Target, a DUF3906 domain-containing protein from Bacillales (possibly a single domain of it): MQRFLFEYEIISSGISREHSIVAKDEADAKNVAVERIADMEFTDVEDIKLGRLVKAIELKDTYYECEGCT

Starting binder, a nanobody of 122 residues, numbered sequentially rather than by an antibody scheme: QVQLVESGGGLVQAGGSLRLSCAASGLTYSPSKMGWFRQAPGKEREFVAAIELDGDTEYADSVKGRFTISRDNSKNTQYLQMNSLKPEDTAVYYCAARAYSESSRYGYRSYWGQGTQVTVSS

A model of the two together, with the target as the first chain:
Amino acid sequence: MQRFLFEYEIISSGISREHSIVAKDEADAKNVAVERIADMEFTDVEDIKLGRLVKAIELKDTYYECEGCT
Amino acid sequence: QVQLVESGGGLVQAGGSLRLSCAASGLTYSPSKMGWFRQAPGKEREFVAAIELDGDTEYADSVKGRFTISRDNSKNTQYLQMNSLKPEDTAVYYCAARAYSESSRYGYRSYWGQGTQVTVSS
């Protein structure tokens, strides 16, 4: 399991933020990221532009700290 | 057509209390999540509070201990009890909801009210 930190933009406002997703790989993280961000932002998935992967951290011997922590 | 209507805003002195209400109509399914945002002049809209269908709540740090969100699922209505109000709480307060919608290809849509003014005088 890894923690993937993505940039994203809220298209309607032009604001950029970051959000992390815990998943087994980057592809799984991307599949769930936009809907989780839309839920958090109270907006629609069409209003979220997922950006670059900022970093990925392998979660070997530690508990998840939290999903969505910055 | 979905409508969210806020009420309960107004003018109050610092230290006072207000209770905001938001009623959702036109929804086929009960909201999975409801919440409040606020926007002061010249500032970005900011998160205030949210409540999930199961009653789990989340609050912005600036309002924890002073504000309480609740919902009445039988009426599709949420409430924000605002106590110990400060001038810094002055803003337009917007209610929001997320609900399953068959018209959305991603399954969920978000809906917003038009806002209600809260003014806290010193």
């Amino acid at each position: 399991m890894q923690r993937f930190l993505f940039e994203y933009e809220i298209i309607s406002s032009g604001i950029s933020r970051e959000h992390s997703i815990v998943a087994k790989d980057e592809a799984d993280a991307k599949n769930v990221a936009v809907e989780r961000i839309a839920d958090m932002e109270f907006t629609d998935v069409e209003d979220i532009k997922l950006g670059r992967l900022v970093k990925a951290i392998e979660l070997k011997d530690t508990y998840y700290e939290c999903e969505g922590c910055t | 057509q979905v409508q969210l209507v806020e009420s309960g805003g107004g003018l109050v002195q610092a230290g006072g209390s207000l209770r905001l209400s938001c009623a959702a109509s036109g929804l086929t399914y009960s909201p999975s999540k409801m919440g409040w945002f606020r926007q002061a002049p010249g500032k970005e809209r900011e998160f205030v509070a949210a409540i999930e269908l199961d009653g789990d709540t989340e609050y912005a740090d600036s309002v924890k201990g002073r504000f309480t969100i609740s919902r009445d699922n039988s009426k599709n209505t949420q409430y924000l009890q605002m106590n110990s109000l400060k001038p810094e709480d002055t803003a337009v307060y917007y209610c929001a909801a997320r609900a399953y919608s068959e018209s959305s290809r991603y399954g969920y849509r978000s809906y917003w009210g038009q806002g209600t003014q809260v003014t806290v005088s010193s």

The site was an acidic stretch of the target: the loop F42, T43 and D44, the helical residues E35, A38, D39, E41, V45 and E46, and R17 on a nearby strand. At the start, the binder's K33, F37, A50, A96, R98, S110 and W112 surrounded target F42, while its K33, R98 and R109 paired with acidic side chains. All structures and binding outcomes here were predicted by computer, and none was measured.

The first variant combined R98Q and Y108F in CDR3. R98 had formed salt bridges with target E35 and D39, hydrogen-bonded to the backbone of A38 and T43, and lain against F42. Y108 had only grazed target E35 and D44. Predicted binding was reduced, and the starting design was kept. The model could not place the variant reliably. Losing a positive charge beside the acidic helix was a plausible cause, though the mutations were not separated.

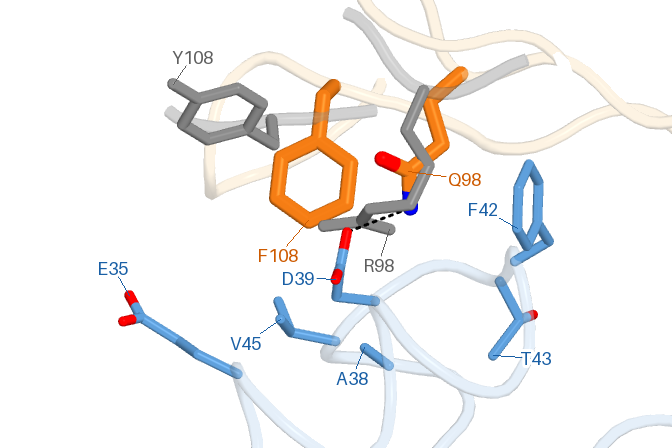
R98Q and Y108F near target E35, D39 and F42, with old side chains in gray, new ones in orange and target residues in blue. Only one of the repeated predictions is pictured each time, with dashes for its possible hydrogen bonds; the text goes by what most predictions agree on, which may be fewer bonds.

Next came Y106R and S110Y, also in CDR3. Y106 had rested on target V45 and E46, while S110 had contacted F42 and T43 and hydrogen-bonded along that loop. This was a better predicted binder and became the best design so far. R106 formed a salt bridge with target E35, and Y110 hydrogen-bonded to D39 while packing against D39, F42 and T43. Binder F37 reached target E41, whereas binder A50 left F42 and R98 gave up E35 and A38. The added charge and the broad ring with its polar tip both seemed suited to this surface, but neither could be credited alone.

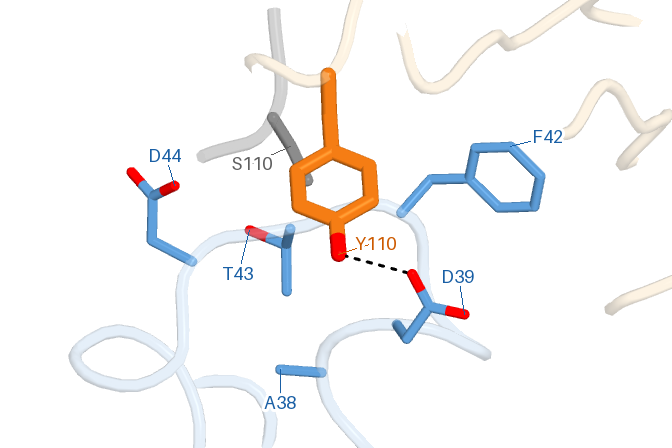
S110Y beside target D39, F42, T43 and D44.

K33Y was paired with R106L. K33, in CDR1, had bridged to target D39 and touched F42, and R106 had bridged to E35. By the model, the variant was far less likely to bind. No dependable pose emerged, perhaps because both mutations removed positive charge facing the acidic helix.

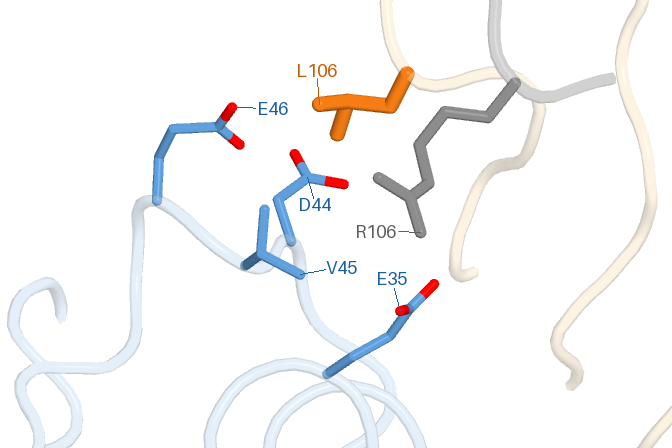
R106L near target E35, V45 and E46, with the variant overlaid on the earlier design's pose.

G35L and A96L enlarged small residues beside target F42, which G35 in CDR1 had only brushed and A96 in CDR3 had packed against. Predicted binding was sharply reduced. The placement was uncertain, but the leucines together may have filled the space the ring needed.

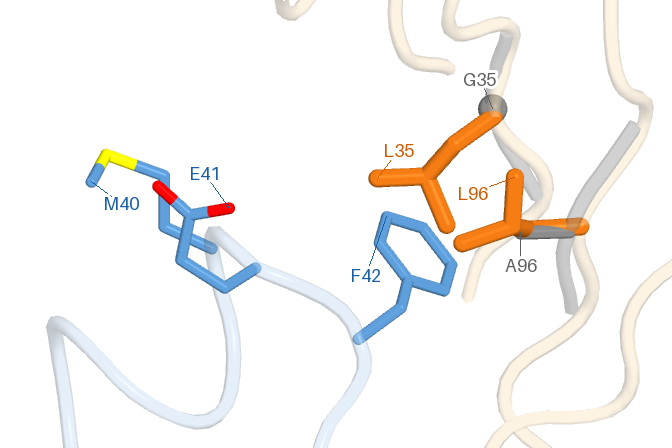
G35L and A96L around target M40, E41 and F42, with the variant overlaid on the earlier design's pose.

K33R and R106Y altered the residues bridging to target D39 and E35, respectively. The result was a much poorer predicted binder, with no reliable pose. Keeping a charge at 33 did not rescue the pair: the lost charge at 106, the bulkier arginine tip beside target F42, or both could have been responsible.

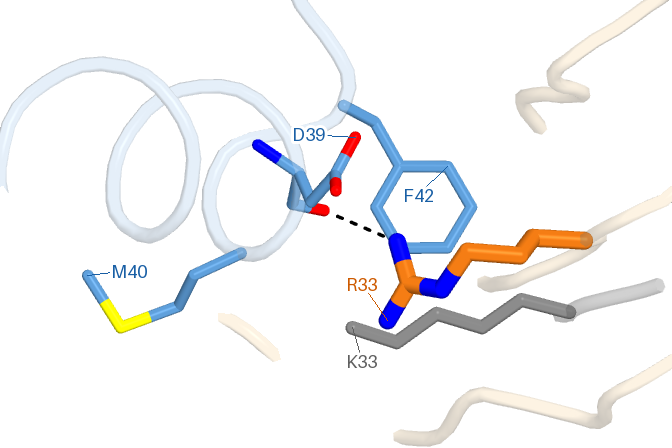
K33R beside target D39, M40 and F42.

K33R was then combined with Y110H. K33 had paired with target D39, and Y110 had hydrogen-bonded to the same residue while covering F42 and T43. Predicted binding was greatly reduced, and the model settled on no clear complex. Histidine is shorter than tyrosine and may have fallen short of D39, although K33R could also have contributed.

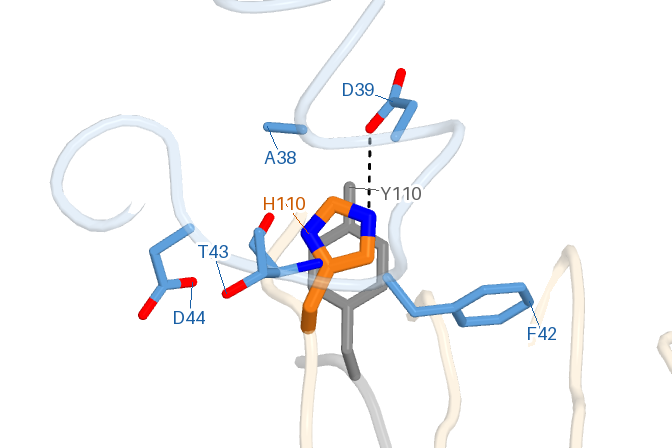
Y110H near target D39, F42 and T43.

M34A in CDR1 was tested with Y108F. M34 had scarcely touched target F42, and Y108 had no consistent contact by this stage. The model rated this variant more likely to bind, and both mutations were carried forward. A34 remained marginal to F42 and F108 stayed off the target, so the contacts did not explain the gain.

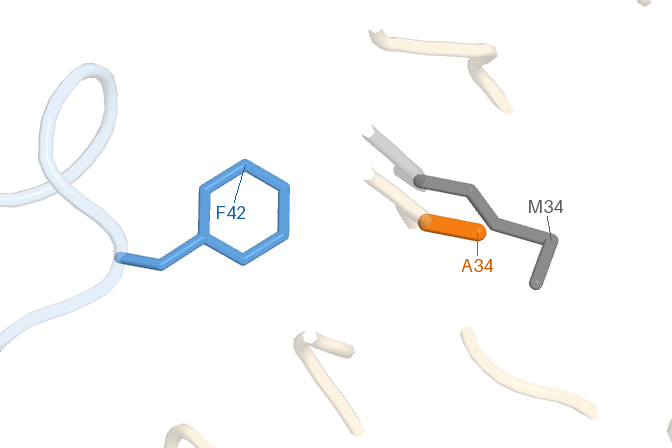
M34A near target F42.

A96V, on its own, enlarged the alanine lying against target F42. It was a poorer predicted binder and was not kept. V96 still touched F42, now joined by binder F47 and A50, and binder E44 gained a salt bridge with target R17. However, binder K33 lost its bridge to target D39, and F37 lost E41. The branched side chain probably changed how the ring sat in its pocket, and the added contacts did not compensate.

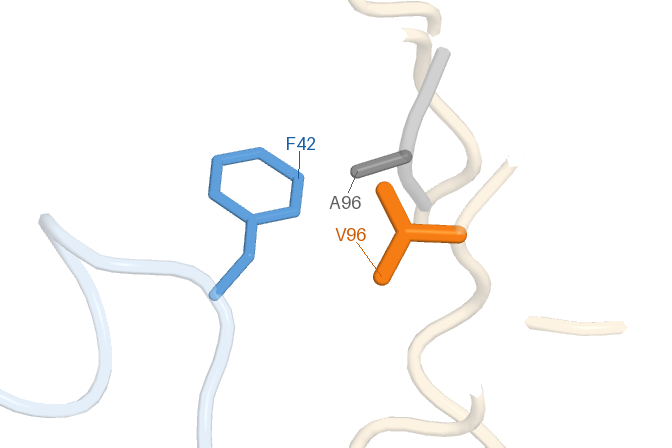
A96V against target F42.

R106Q and Y110L replaced the arginine paired with target E35 and the tyrosine bonded to D39. Predicted binding was reduced by a wide margin. In a shifted pose, Q106 lay on target V45, and L110 kept F42 and T43 but not D39. Binder S32 hydrogen-bonded to target D39, while K33 traded its salt bridge for a bond to that residue's backbone. These neutral contacts appeared to be weak substitutes for the charged pairs.

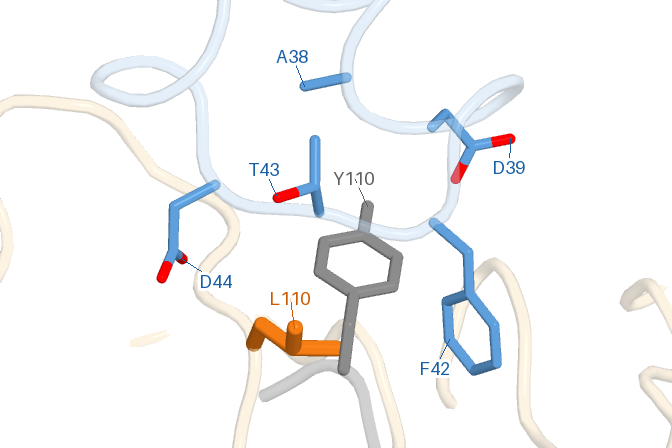
Y110L beside target D39, F42, T43 and D44.

R106H and Y110L changed the same partners of target E35 and D39. This too was a far poorer predicted binder. The pose moved, H106 found no stable partner, and L110 again packed on target F42 and T43 without engaging D39. Binder K33 also lost its salt bridge. Leucine could evidently cover the loop, but it had no polar group to offer the acidic helix.

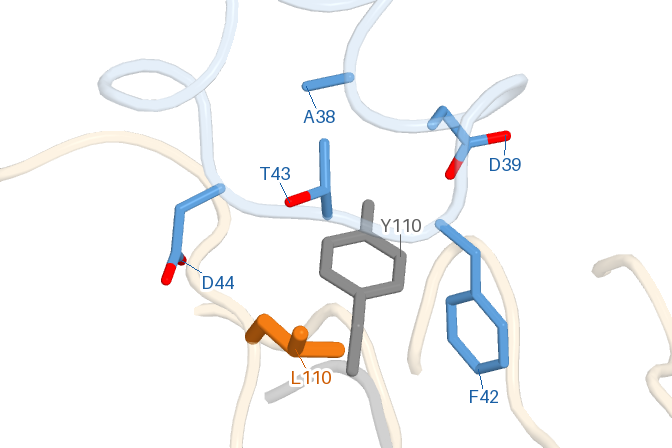
Y110L, from the variant carrying R106H, near target D39, F42 and T43.

R106Y and Y110S restored the starting residues at the positions contacting target E35 and D39. The variant was much less likely to bind, by the model. Y106 returned to target V45, S110 regained its bonds to the loop backbone, and binder R98 recovered E35 and A38. The older arrangement was thus still available, which supported the value of R106 and Y110 as a pair.

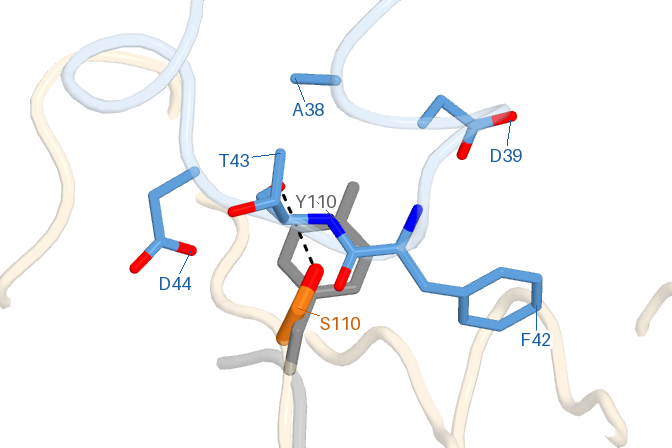
Y110S beside target F42, T43 and D44.

K33Y and G35Y both lay in CDR1, where K33 had touched target D39 and F42 and G35 had skimmed F42. Predicted binding dropped steeply. Y35 packed on F42 in a displaced pose, but Y33 had no lasting contact, and the binder's framework lost its contacts with target I15 and E41 and a backbone bond to R17. The added rings may have been too bulky, and the lost charge may also have mattered.

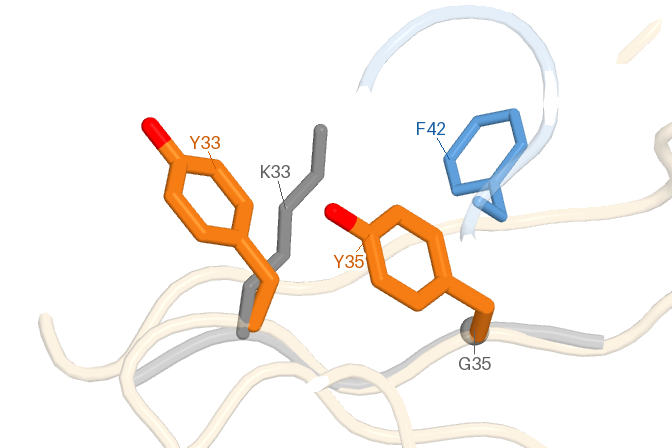
K33Y and G35Y near target F42, with the previous binder overlaid on the new pose.

G35V changed only the glycine at the edge of target F42. Predicted binding was improved, making this the best design so far. V35 packed against the ring and the pose shifted. Binder E44 formed a salt bridge with target R17, R45 hydrogen-bonded to the backbone of target E41, and R106 lay closer along E35. A compact hydrophobic side chain probably filled a gap beside F42. The gain came despite lost contacts with target I15 and E41 and the loss of binder K33's bridge to D39, so that bridge was not essential.

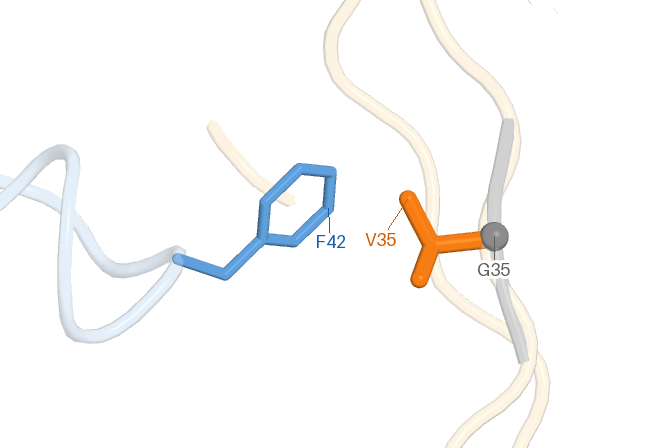
G35V beside target F42, with the previous binder overlaid on the new pose.

R109Y and Y110N changed neighbors in CDR3. R109 had formed salt bridges with target D44 and E46, and Y110 had spanned D39, F42 and T43, with a backbone bond to D44. The model judged the variant far less likely to bind and gave no trustworthy pose. Charge pairing and aromatic packing were removed together, and either loss could have mattered.

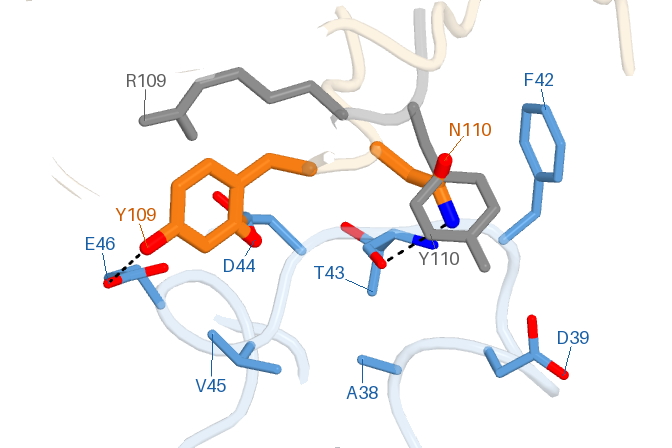
R109Y and Y110N near target D39, F42, D44 and E46.

R109W and Y110F again replaced the arginine facing target D44 and E46 and the tyrosine bonded to D39. Predicted binding was strongly reduced, with the placement unresolved. Keeping a ring at 110 was not enough here, possibly because phenylalanine lacks the hydroxyl and tryptophan cannot form salt bridges.

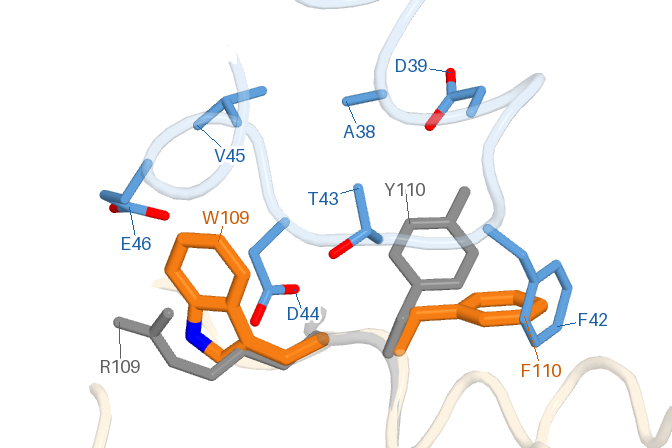
R109W and Y110F near target D39, F42, D44 and E46, with the variant overlaid on the earlier design's pose.

A96Y and R109H altered the alanine against target F42 and the arginine paired with D44 and E46. They gave a much poorer predicted binder that the model could not position with confidence. Tyrosine probably crowded a spot where even valine had been unfavorable, and a mostly neutral histidine would pair weakly with carboxylates.

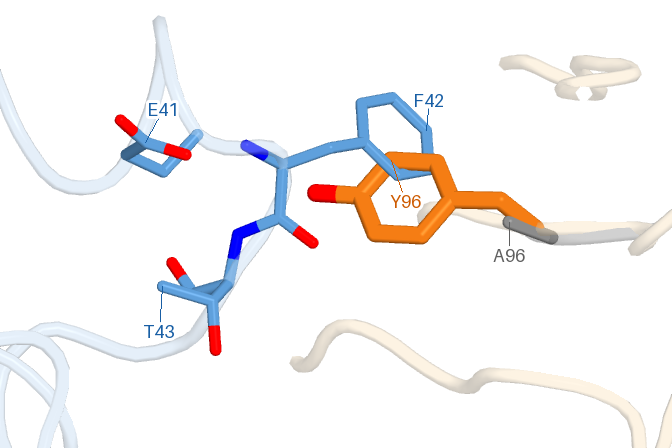
A96Y near target E41, F42 and T43, with the variant overlaid on the earlier design's pose.

R98N was combined with Y110N. By now R98 only grazed target F42, while Y110 still contacted D39, F42 and T43. Predicted binding was heavily reduced, and no convincing pose was found. The contacts pointed toward the loss of Y110, although R98 might have helped through its charge or by shaping CDR3.

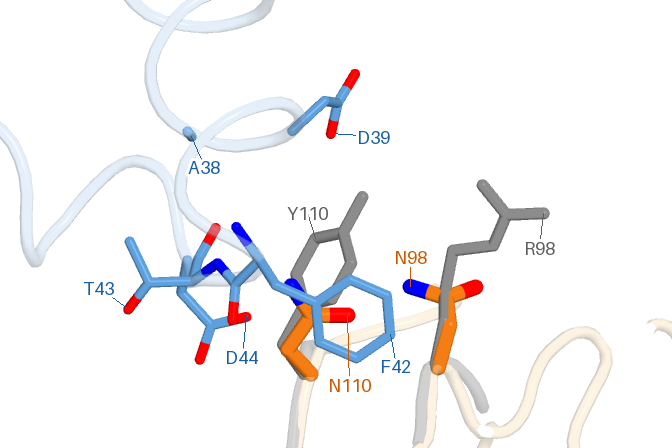
R98N and Y110N near target D39, F42 and T43, with the variant overlaid on the earlier design's pose.

V35G and R109Y replaced the valine against target F42 and the arginine bridging to D44 and E46. This variant was far less likely to bind, by the model. G35 hardly reached F42, and Y109 had no persistent contact. The contacts from before G35V returned, including binder K33's bridge to target D39, while binder E44's bridge to R17 disappeared. Undoing the valine presumably explained part of the decline, and the lost charge at 109 probably added to it.

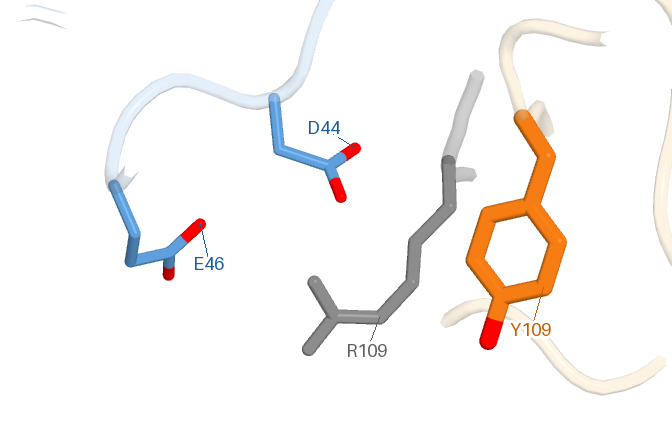
R109Y near target D44 and E46.

A97S and Y110K changed a CDR3 alanine on the fringe of target F42 and the tyrosine covering D39, F42 and T43. The variant was a far poorer predicted binder and took a different pose. S97 remained peripheral. K110 formed a salt bridge with target D39, bonded to its backbone and touched F42, but lost T43 and D44. Extra charge apparently could not replace the ring's packing, although A97S was not tested separately.

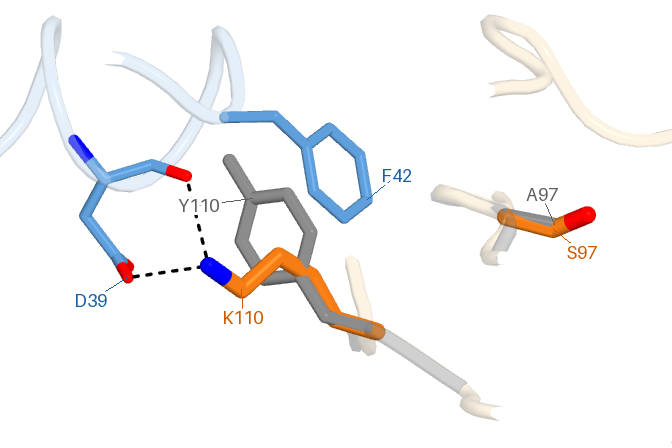
A97S and Y110K near target D39 and F42, with the previous binder overlaid on the new pose.

The best design overall carried M34A, G35V, Y106R, Y108F and S110Y. It was a far better predicted binder than the start, with moderate confidence in the modelled interface.

Final sequence: QVQLVESGGGLVQAGGSLRLSCAASGLTYSPSKAVWFRQAPGKEREFVAAIELDGDTEYADSVKGRFTISRDNSKNTQYLQMNSLKPEDTAVYYCAARAYSESSRRGFRYYWGQGTQVTVSS

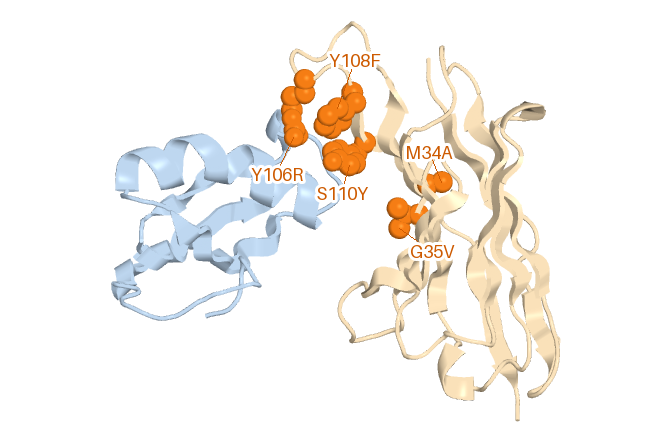
The whole final complex, with the target in pale blue, the binder in pale orange and side chains that differ from the start as orange spheres.

For this target, the predictions favored a snug pocket around F42, lined by binder K33, V35, F37, A96, Y110 and W112. Single mutations gave the clearest evidence: valine was preferred to glycine at 35, and alanine to valine at 96. At 110 the model favored tyrosine, which covered the target's loop and hydrogen-bonded to D39. Around the pocket it favored arginine at 106 for target E35 and D39, and at 109 for D44 and E46, although these positions and 110 were only ever changed alongside another. The framework completed the interface, with binder E44 pairing with target R17, R45 with E41, and W112 bonding to the F42 backbone. The predictions argued against crowding the pocket with leucine or tyrosine at 35 or 96, removing the charges at 106 and 109, or replacing Y110 with a residue that offered only its packing or only its polarity.